# Shaping a helical minibinder against methylmalonyl-CoA epimerase

This site on methylmalonyl-CoA epimerase mixes greasy side chains with acidic and basic ones across strands, loops and helices. A binder must cover the nonpolar patches while leaving nearby charges with either a partner or access to water.

Target sequence: MIGQLNHIAIAVPNLEEAASVYRNILGAKVTDPVALPEHGVTTVFVELPNTKIELLEALGDDSPIAGFIERNPKGGMHHICLEVGDIMEARDKLIAEGAHFAGSDEPKNGAHNKLVLFMHPKDFCGTLIELEQV

Starting binder, 83 residues: KKKKKKKKLKKKFRKIYRKLLKIFRKLAKKSGISDEEIESFLTYADFTFANFLNSEKLISDKSGEKFLDWLIDEMLEALEEAQ

Backbone model:
């Protein structure tokens, strides 16, 4: 069911400052910022050989991470994205195992124009899990 | 006109949602739920609400009330499990 780790998402209060730390202090390759107003974030990727870290800054009043930053003004880890080959097969298996979803159990297009599902953190040790179909 | 009504409905439900989260946070702290568990729930709720607001389907009073009913049930379950 689960393939590769697609990304680890970190919510940050200031995207430019966070990107600079990864680029200049840790020496990582960091992409240019991309605004995604339909998803309420501006994002960069810290590219690693085996996965990527997604840095997220709140964009607009409807941002899903604005509350997180208000409660955690220094930022923090937000969610983990795992790849699946067949999201409907993964969904059906997770339902059979009694897992819970974040909102809808119907896959929807995510920020990367791929089908995604979000899992309830109570089933995953308090971790918000995103599944993304490849 | 439909665009303005949809924006007004989003603003209405966002206001109610924020009030419910404030109430939940206070009750959860009183019930002895850890800050980490509270943050996990609030992060999950924020993400689910953002997905609801950005759904391709038309937001309505009925769909917003259904979301809030679901959220209240989730909050009550979390508070009960802490007991």
């Amino acid at each position: 069911m689960i393939g590769q780790l697609n990304h680890i998402a970190i919510a940050v209060p200031n995207l430019e400052e966070a990107a600079s730390v990864y680029r200049n202090i840790l020496g990582a390759k960091v992409t240019d910022p991309v605004a995604l107003p339909e998803h309420g974030v501006t994002t960069v990727f810290v590219e690693l050989p085996n996965t990527k870290i997604e840095l997220l800054e709140a964009l607009g009043d409807d941002s899903p991470i604005a509350g997180f930053i208000e409660r955690n003004p220094k930022g923090g880890m937000h969610h983990i994205c795992l790849e699946v080959g067949d999201i409907m097969e993964a969904r059906d298996k997770l339902i059979a195992e009694g897992a819970h979803f974040a909102g809808s159990d119907e896959p929807k297009n995510g920020a990367h124009n791929k089908l995604v599902l979000f899992m309830h953190p109570k089933d995953f040790c308090g971790t918000l899990i995103e599944l993304e179909q490849v | 006109k439909k665009k303005k009504k949809k924006k007004k409905l989003k603003k209405k439900f966002r206001k109610i949602y924020r009030k419910l989260l404030k109430i939940f946070r206070k009750l959860a702290k009183k019930s002895g739920i850890s800050d980490e568990e509270i943050e996990s729930f609030l992060t999950y709720a924020d993400f689910t609400f953002a997905n609801f607001l950005n759904s391709e389907k038309l937001i309505s009073d009925k769909s917003g009330e259904k979301f809030l009913d679901w959220l209240i049930d989730e909050m009550l379950e979390a508070l009960e499990e802490a007991q």

All structures, and all verdicts on whether a mutation helped or hurt binding, came from computation rather than measurement.

## 1. T48S

Binder T48, in helix 2, only grazed target A102 and G103. The serine mutant ranked about the same and was not kept. It could not be placed reliably on the target, but the tie suggests that threonine's methyl group contributed little.

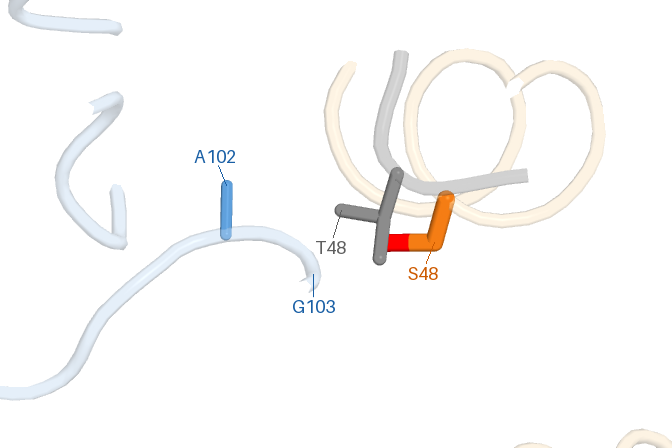
T48S near target A102 and G103, with the old side chain gray, the new one orange and target residues blue. These views use one predicted model apiece and draw its polar contacts as dashes; only those that persist from model to model count as bonds in the text.

## 2. A50K

Binder A50, also in helix 2, rested against P64 in a target loop. Lysine here was predicted to bind more weakly. The mutant's position on the target was uncertain, though a long, charged side chain may fit poorly where a methyl group met the proline ring.

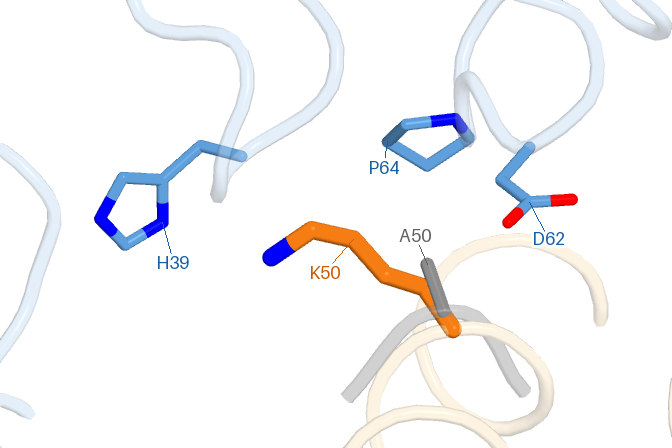
A50K beside target H39, D62 and P64.

## 3. R14E

From helix 1, binder R14 formed a salt bridge with target D62. Reversing its charge gave a design that ranked worse. No dependable complex emerged, but the likely cost was replacing an attraction with repulsion from an acidic loop.

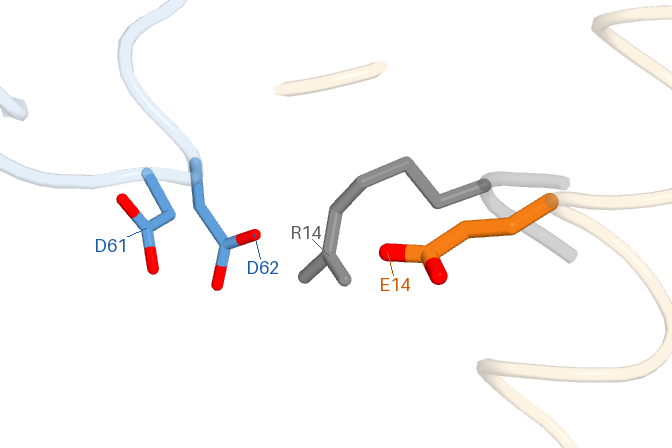
R14E near target D61 and D62.

## 4. L53W

Binder L53, in helix 2, lay against target D62. The model expected weaker binding with tryptophan and left the arrangement unresolved. The large indole may have crowded the loop.

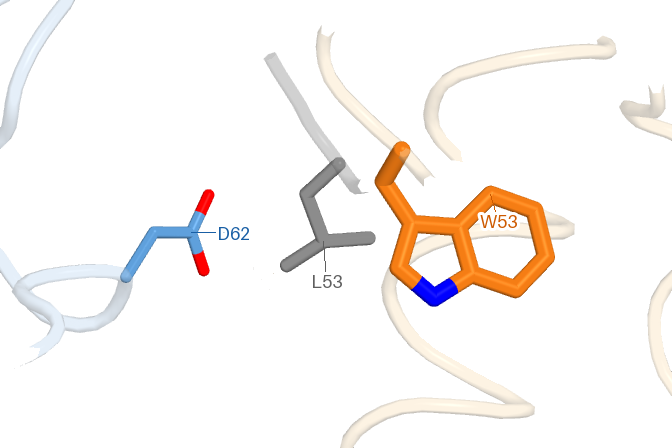
L53W beside target D62.

## 5. L42A/F47I

In helix 2, binder L42 touched target R71, while F47 covered target strand residues F118 and L128. This mutant ranked better and became the best design so far.

A42 still touched R71, and I47 reached target H78 as well as F118 and L128. Elsewhere, binder R14 gained a hydrogen bond to the backbone of target D61, although binder R25 sat near the like charge of R71. Smaller side chains may have let the helix settle, but neither mutation can be credited alone.

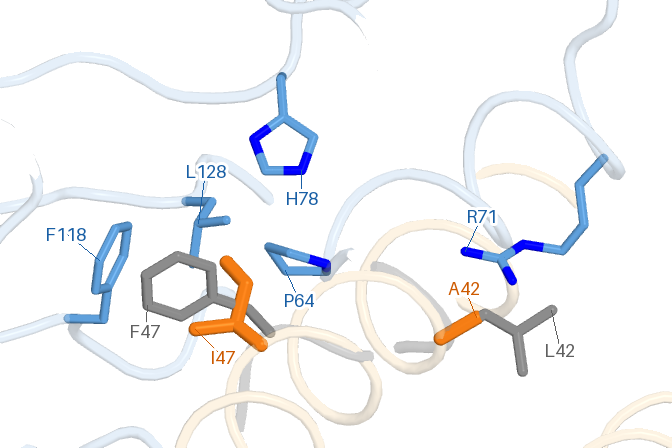
L42A/F47I with target P64, R71, H78, F118 and L128.

## 6. R25Q/I47A

Binder R25, in helix 1, leaned on target R71 despite their shared charge, and I47 contacted target H78, F118 and L128. The pair of mutations ranked worse, with no trustworthy structure to inspect. Lost hydrophobic contact at 47 could have outweighed any relief of repulsion, though the two effects were not separated.

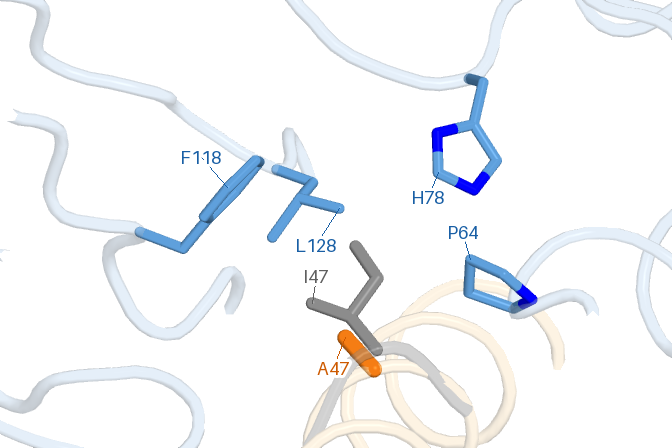
The I47A mutation with target P64, H78, F118 and L128.

## 7. T43I

Binder T43, in helix 2, sat against target F68 and H78. Isoleucine was predicted to bind more tightly and was carried forward. It touched the same partners, so the gain probably came from keeping threonine's branched shape while replacing its hydroxyl with hydrocarbon, a better match for these rings.

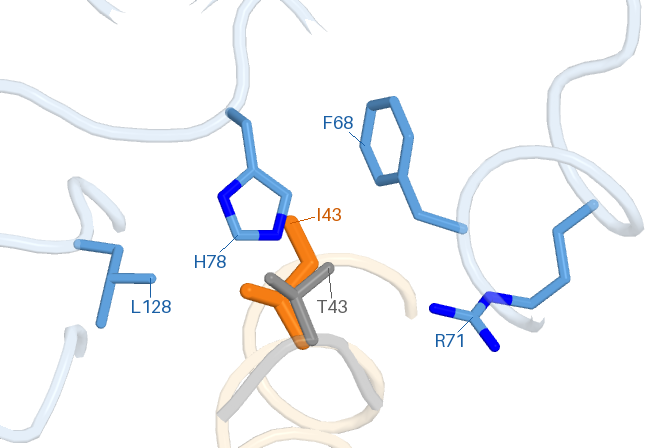
T43I among target F68, R71, H78 and L128.

## 8. A42Y

Binder A42 offered target R71 only a methyl group. With tyrosine the design ranked far better, making it the best design so far.

Y42 also lay against R71, plausibly pairing its aromatic face with the flat, positive guanidinium group. Binder R25 no longer approached R71. Binder K10 now touched target D62, binder N54 hydrogen-bonded to the D62 backbone, and binder I47 reached target A102, suggesting a wider adjustment of the interface.

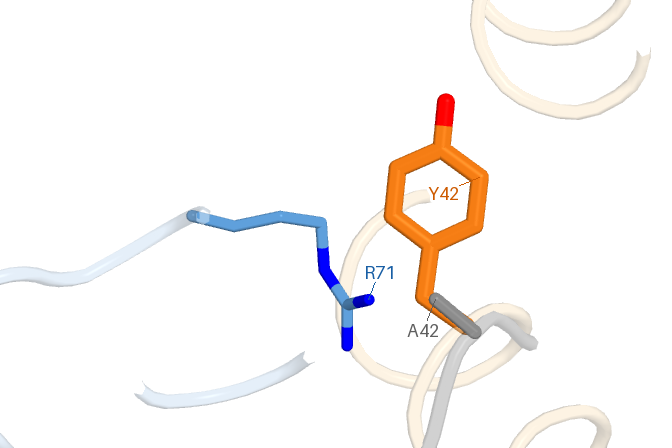
A42Y beside target R71.

## 9. Y42L

Binder Y42 lay against target R71, and this mutation restored the original leucine. Predicted binding was far weaker. L42 still touched R71, but binder K10 and N54 lost their contacts with target D62. Since both alanine and leucine trailed tyrosine, its ring or hydroxyl probably supplied something that aliphatic packing could not.

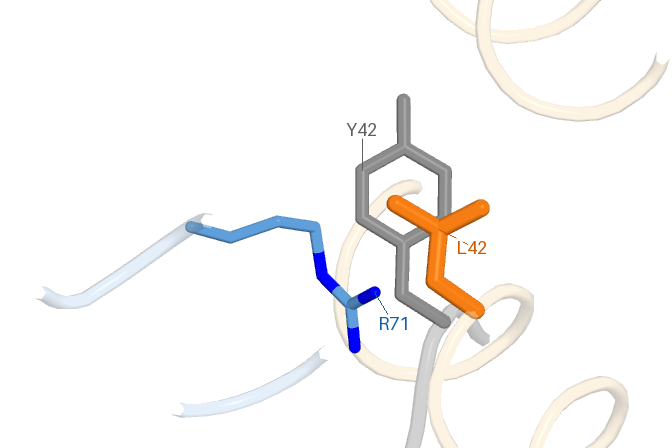
Y42L beside target R71.

## 10. Y42L/A50S

Here both binder Y42, on target R71, and A50, on target P64, were replaced. The mutant ranked far worse.

L42 and S50 kept those partners, and S50 added a hydrogen bond to the backbone of target D62. However, the K10 and N54 contacts vanished again, as did a salt bridge from binder R18 to target E70. Y42L alone had already ranked far worse, so serine evidently failed to rescue it.

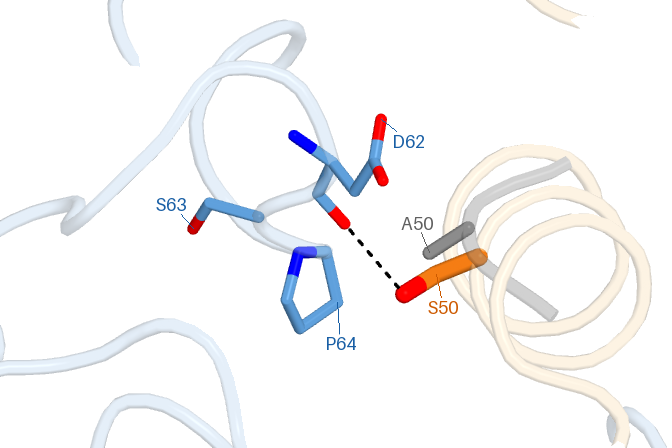
The A50S mutation beside target D62, S63 and P64.

## 11. R18Y/S40A

Binder R18, in helix 1, paired with target E70, while S40, in helix 2, hydrogen-bonded to the backbone of target G126. Far weaker binding was predicted for this mutant. Y18 merely brushed target G67, and A40 touched G126 without the hydrogen bond. Either lost polar interaction, or both, could explain the drop.

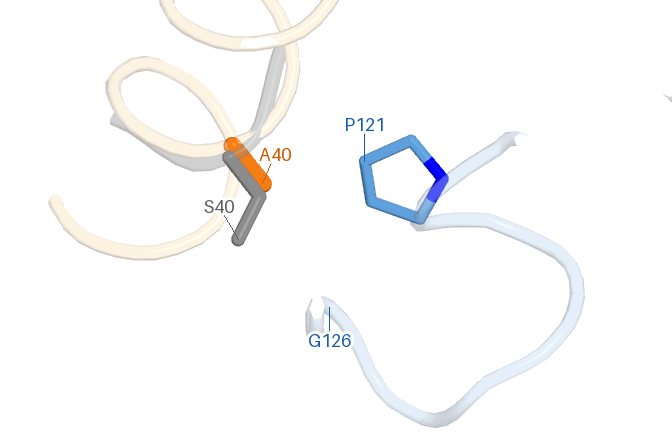
The S40A mutation near target P121 and G126.

## 12. N51M

Binder N51, in helix 2, made only glancing contact with target G103 and K108. Methionine ranked far worse. It scarcely reached target F118, and binder N54 lost its hydrogen bond to target D62, while binder T48 gained one to G103. These small shifts do not readily explain so large a loss.

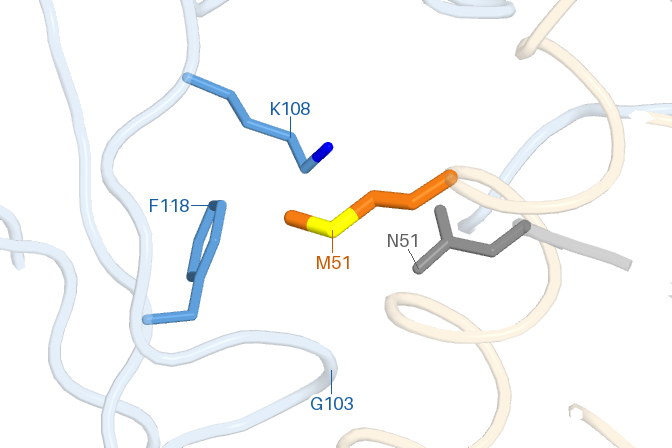
N51M near target G103, K108 and F118.

## 13. Y44L

Binder Y44, in helix 2, spread over target A102, H120 and P121. The leucine mutant was predicted to bind far more weakly. L44 retained those neighbours, while binder I47 traded target A102 for H78. The contacts leave the cause unclear, although a flat ring may cover this surface more fully.

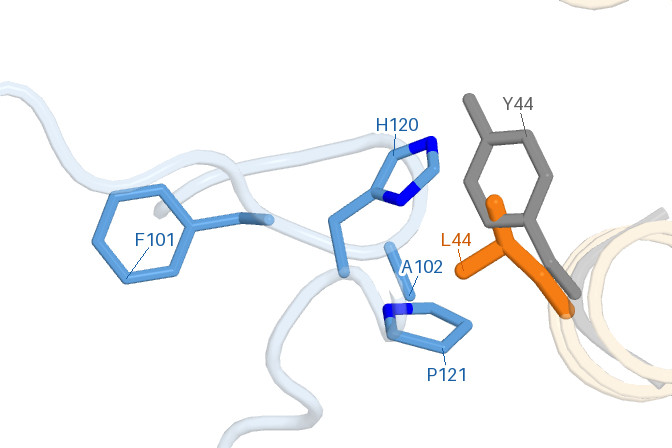
Y44L among target F101, A102, H120 and P121.

## 14. L21F/A50N

Binder L21, in helix 1, hardly touched target R71, and A50 met target P64. Changing both ranked far worse and gave no reliable placement. As with lysine, a larger polar residue at 50 may have fitted poorly, but F21 could also be responsible.

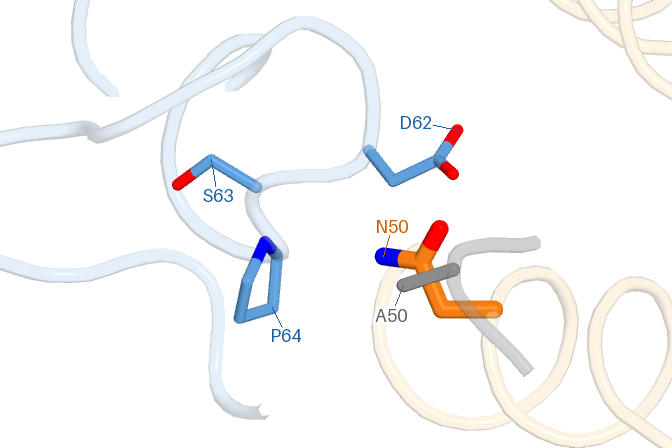
The A50N mutation beside target D62, S63 and P64.

## 15. E39I/E81M

Binder E39, in helix 2, touched target F68, formed a salt bridge with R71 and hydrogen-bonded to N72. Binder E81, in helix 3, paired with target K122. Predicted binding fell steeply, and the complex could not be modelled with confidence. Neither replacement can form a salt bridge, a likely cause, though their separate costs are unknown.

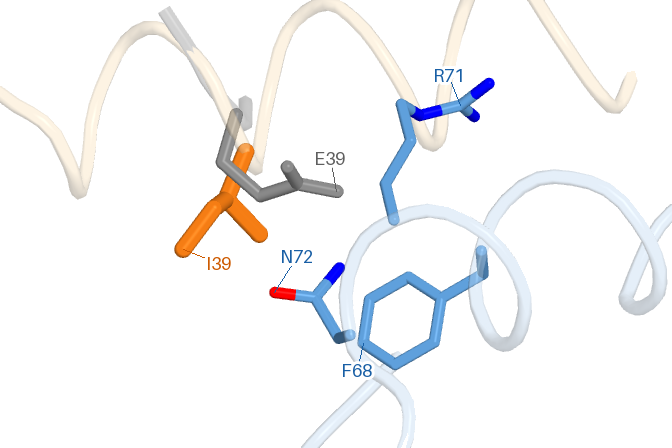
The E39I mutation near target F68, R71 and N72.

## 16. I43F

By this stage binder I43 nestled among target F68, H78 and L128. Phenylalanine ranked far worse and kept contact only with F68. Together with the threonine comparison, this suggests a space suited to a compact hydrophobic group and awkward for a rigid ring.

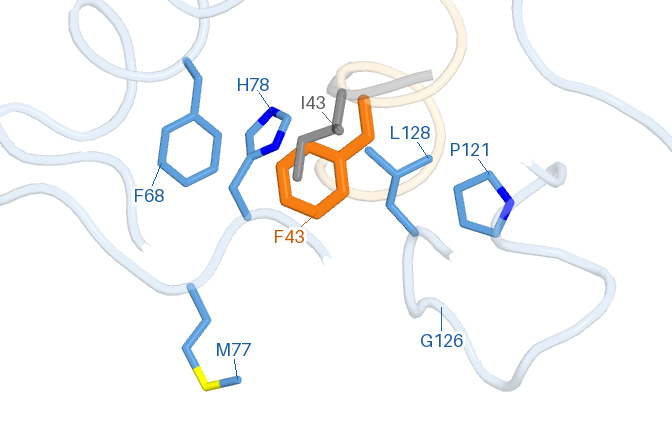
I43F among target F68, M77, H78, P121, G126 and L128.

## 17. R14A

Binder R14 lay along target D61, hydrogen-bonded to its backbone and formed a salt bridge with D62. Alanine was predicted to bind far more weakly. A14 made no lasting target contact, and binder I43 and N54 lost their contacts with target H78 and D62, respectively. Since removing the charge hurt, as had reversing it, arginine probably helped anchor the binder to this loop.

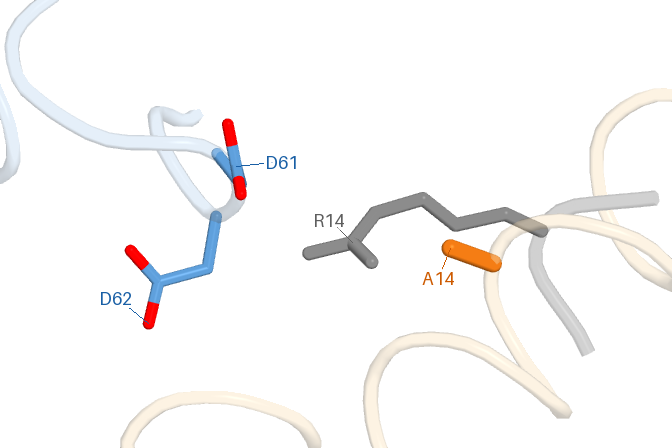
R14A near target D61 and D62.

## What this target wants from a binder

The best design overall was mutant 8, carrying L42Y/T43I/F47I relative to the start. It ranked far better than the starting binder, and its interface was predicted with confidence.

Final sequence: KKKKKKKKLKKKFRKIYRKLLKIFRKLAKKSGISDEEIESFYIYADITFANFLNSEKLISDKSGEKFLDWLIDEMLEALEEAQ

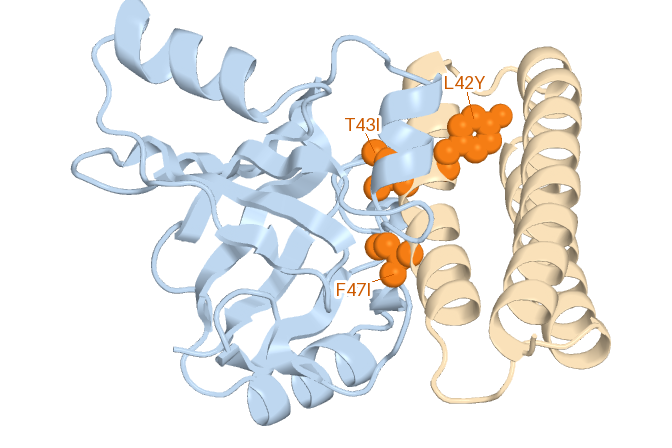
The final complex, with the target pale blue, the binder pale orange and side chains that differ from the start as orange spheres.

The predictions favor an interface centred on binder helix 2. They point to tyrosine at 42 against target R71, isoleucine at 43 among target F68, H78 and L128, and tyrosine at 44 over target A102, H120 and P121. Isoleucine at 47 covered target F118 and L128, though it was never tested alone. Small A50 appeared to suit target P64, and N51 and L53 ranked above their larger replacements.

Around this core, the predictions favor complementary charge, most clearly binder R14 at target D61 and D62. The final model also paired binder K10 with target D62, R18 with target E70, E39 and D46 with target R71, and E77 and E81 with target K122. Binder S40 and N54 hydrogen-bonded to the target backbone. None of these further contacts was tested in isolation.

The predictions argue against leucine at 42 or 44, phenylalanine at 43, longer or bulkier side chains at 50, 51 and 53, and loss of the positive charge at 14.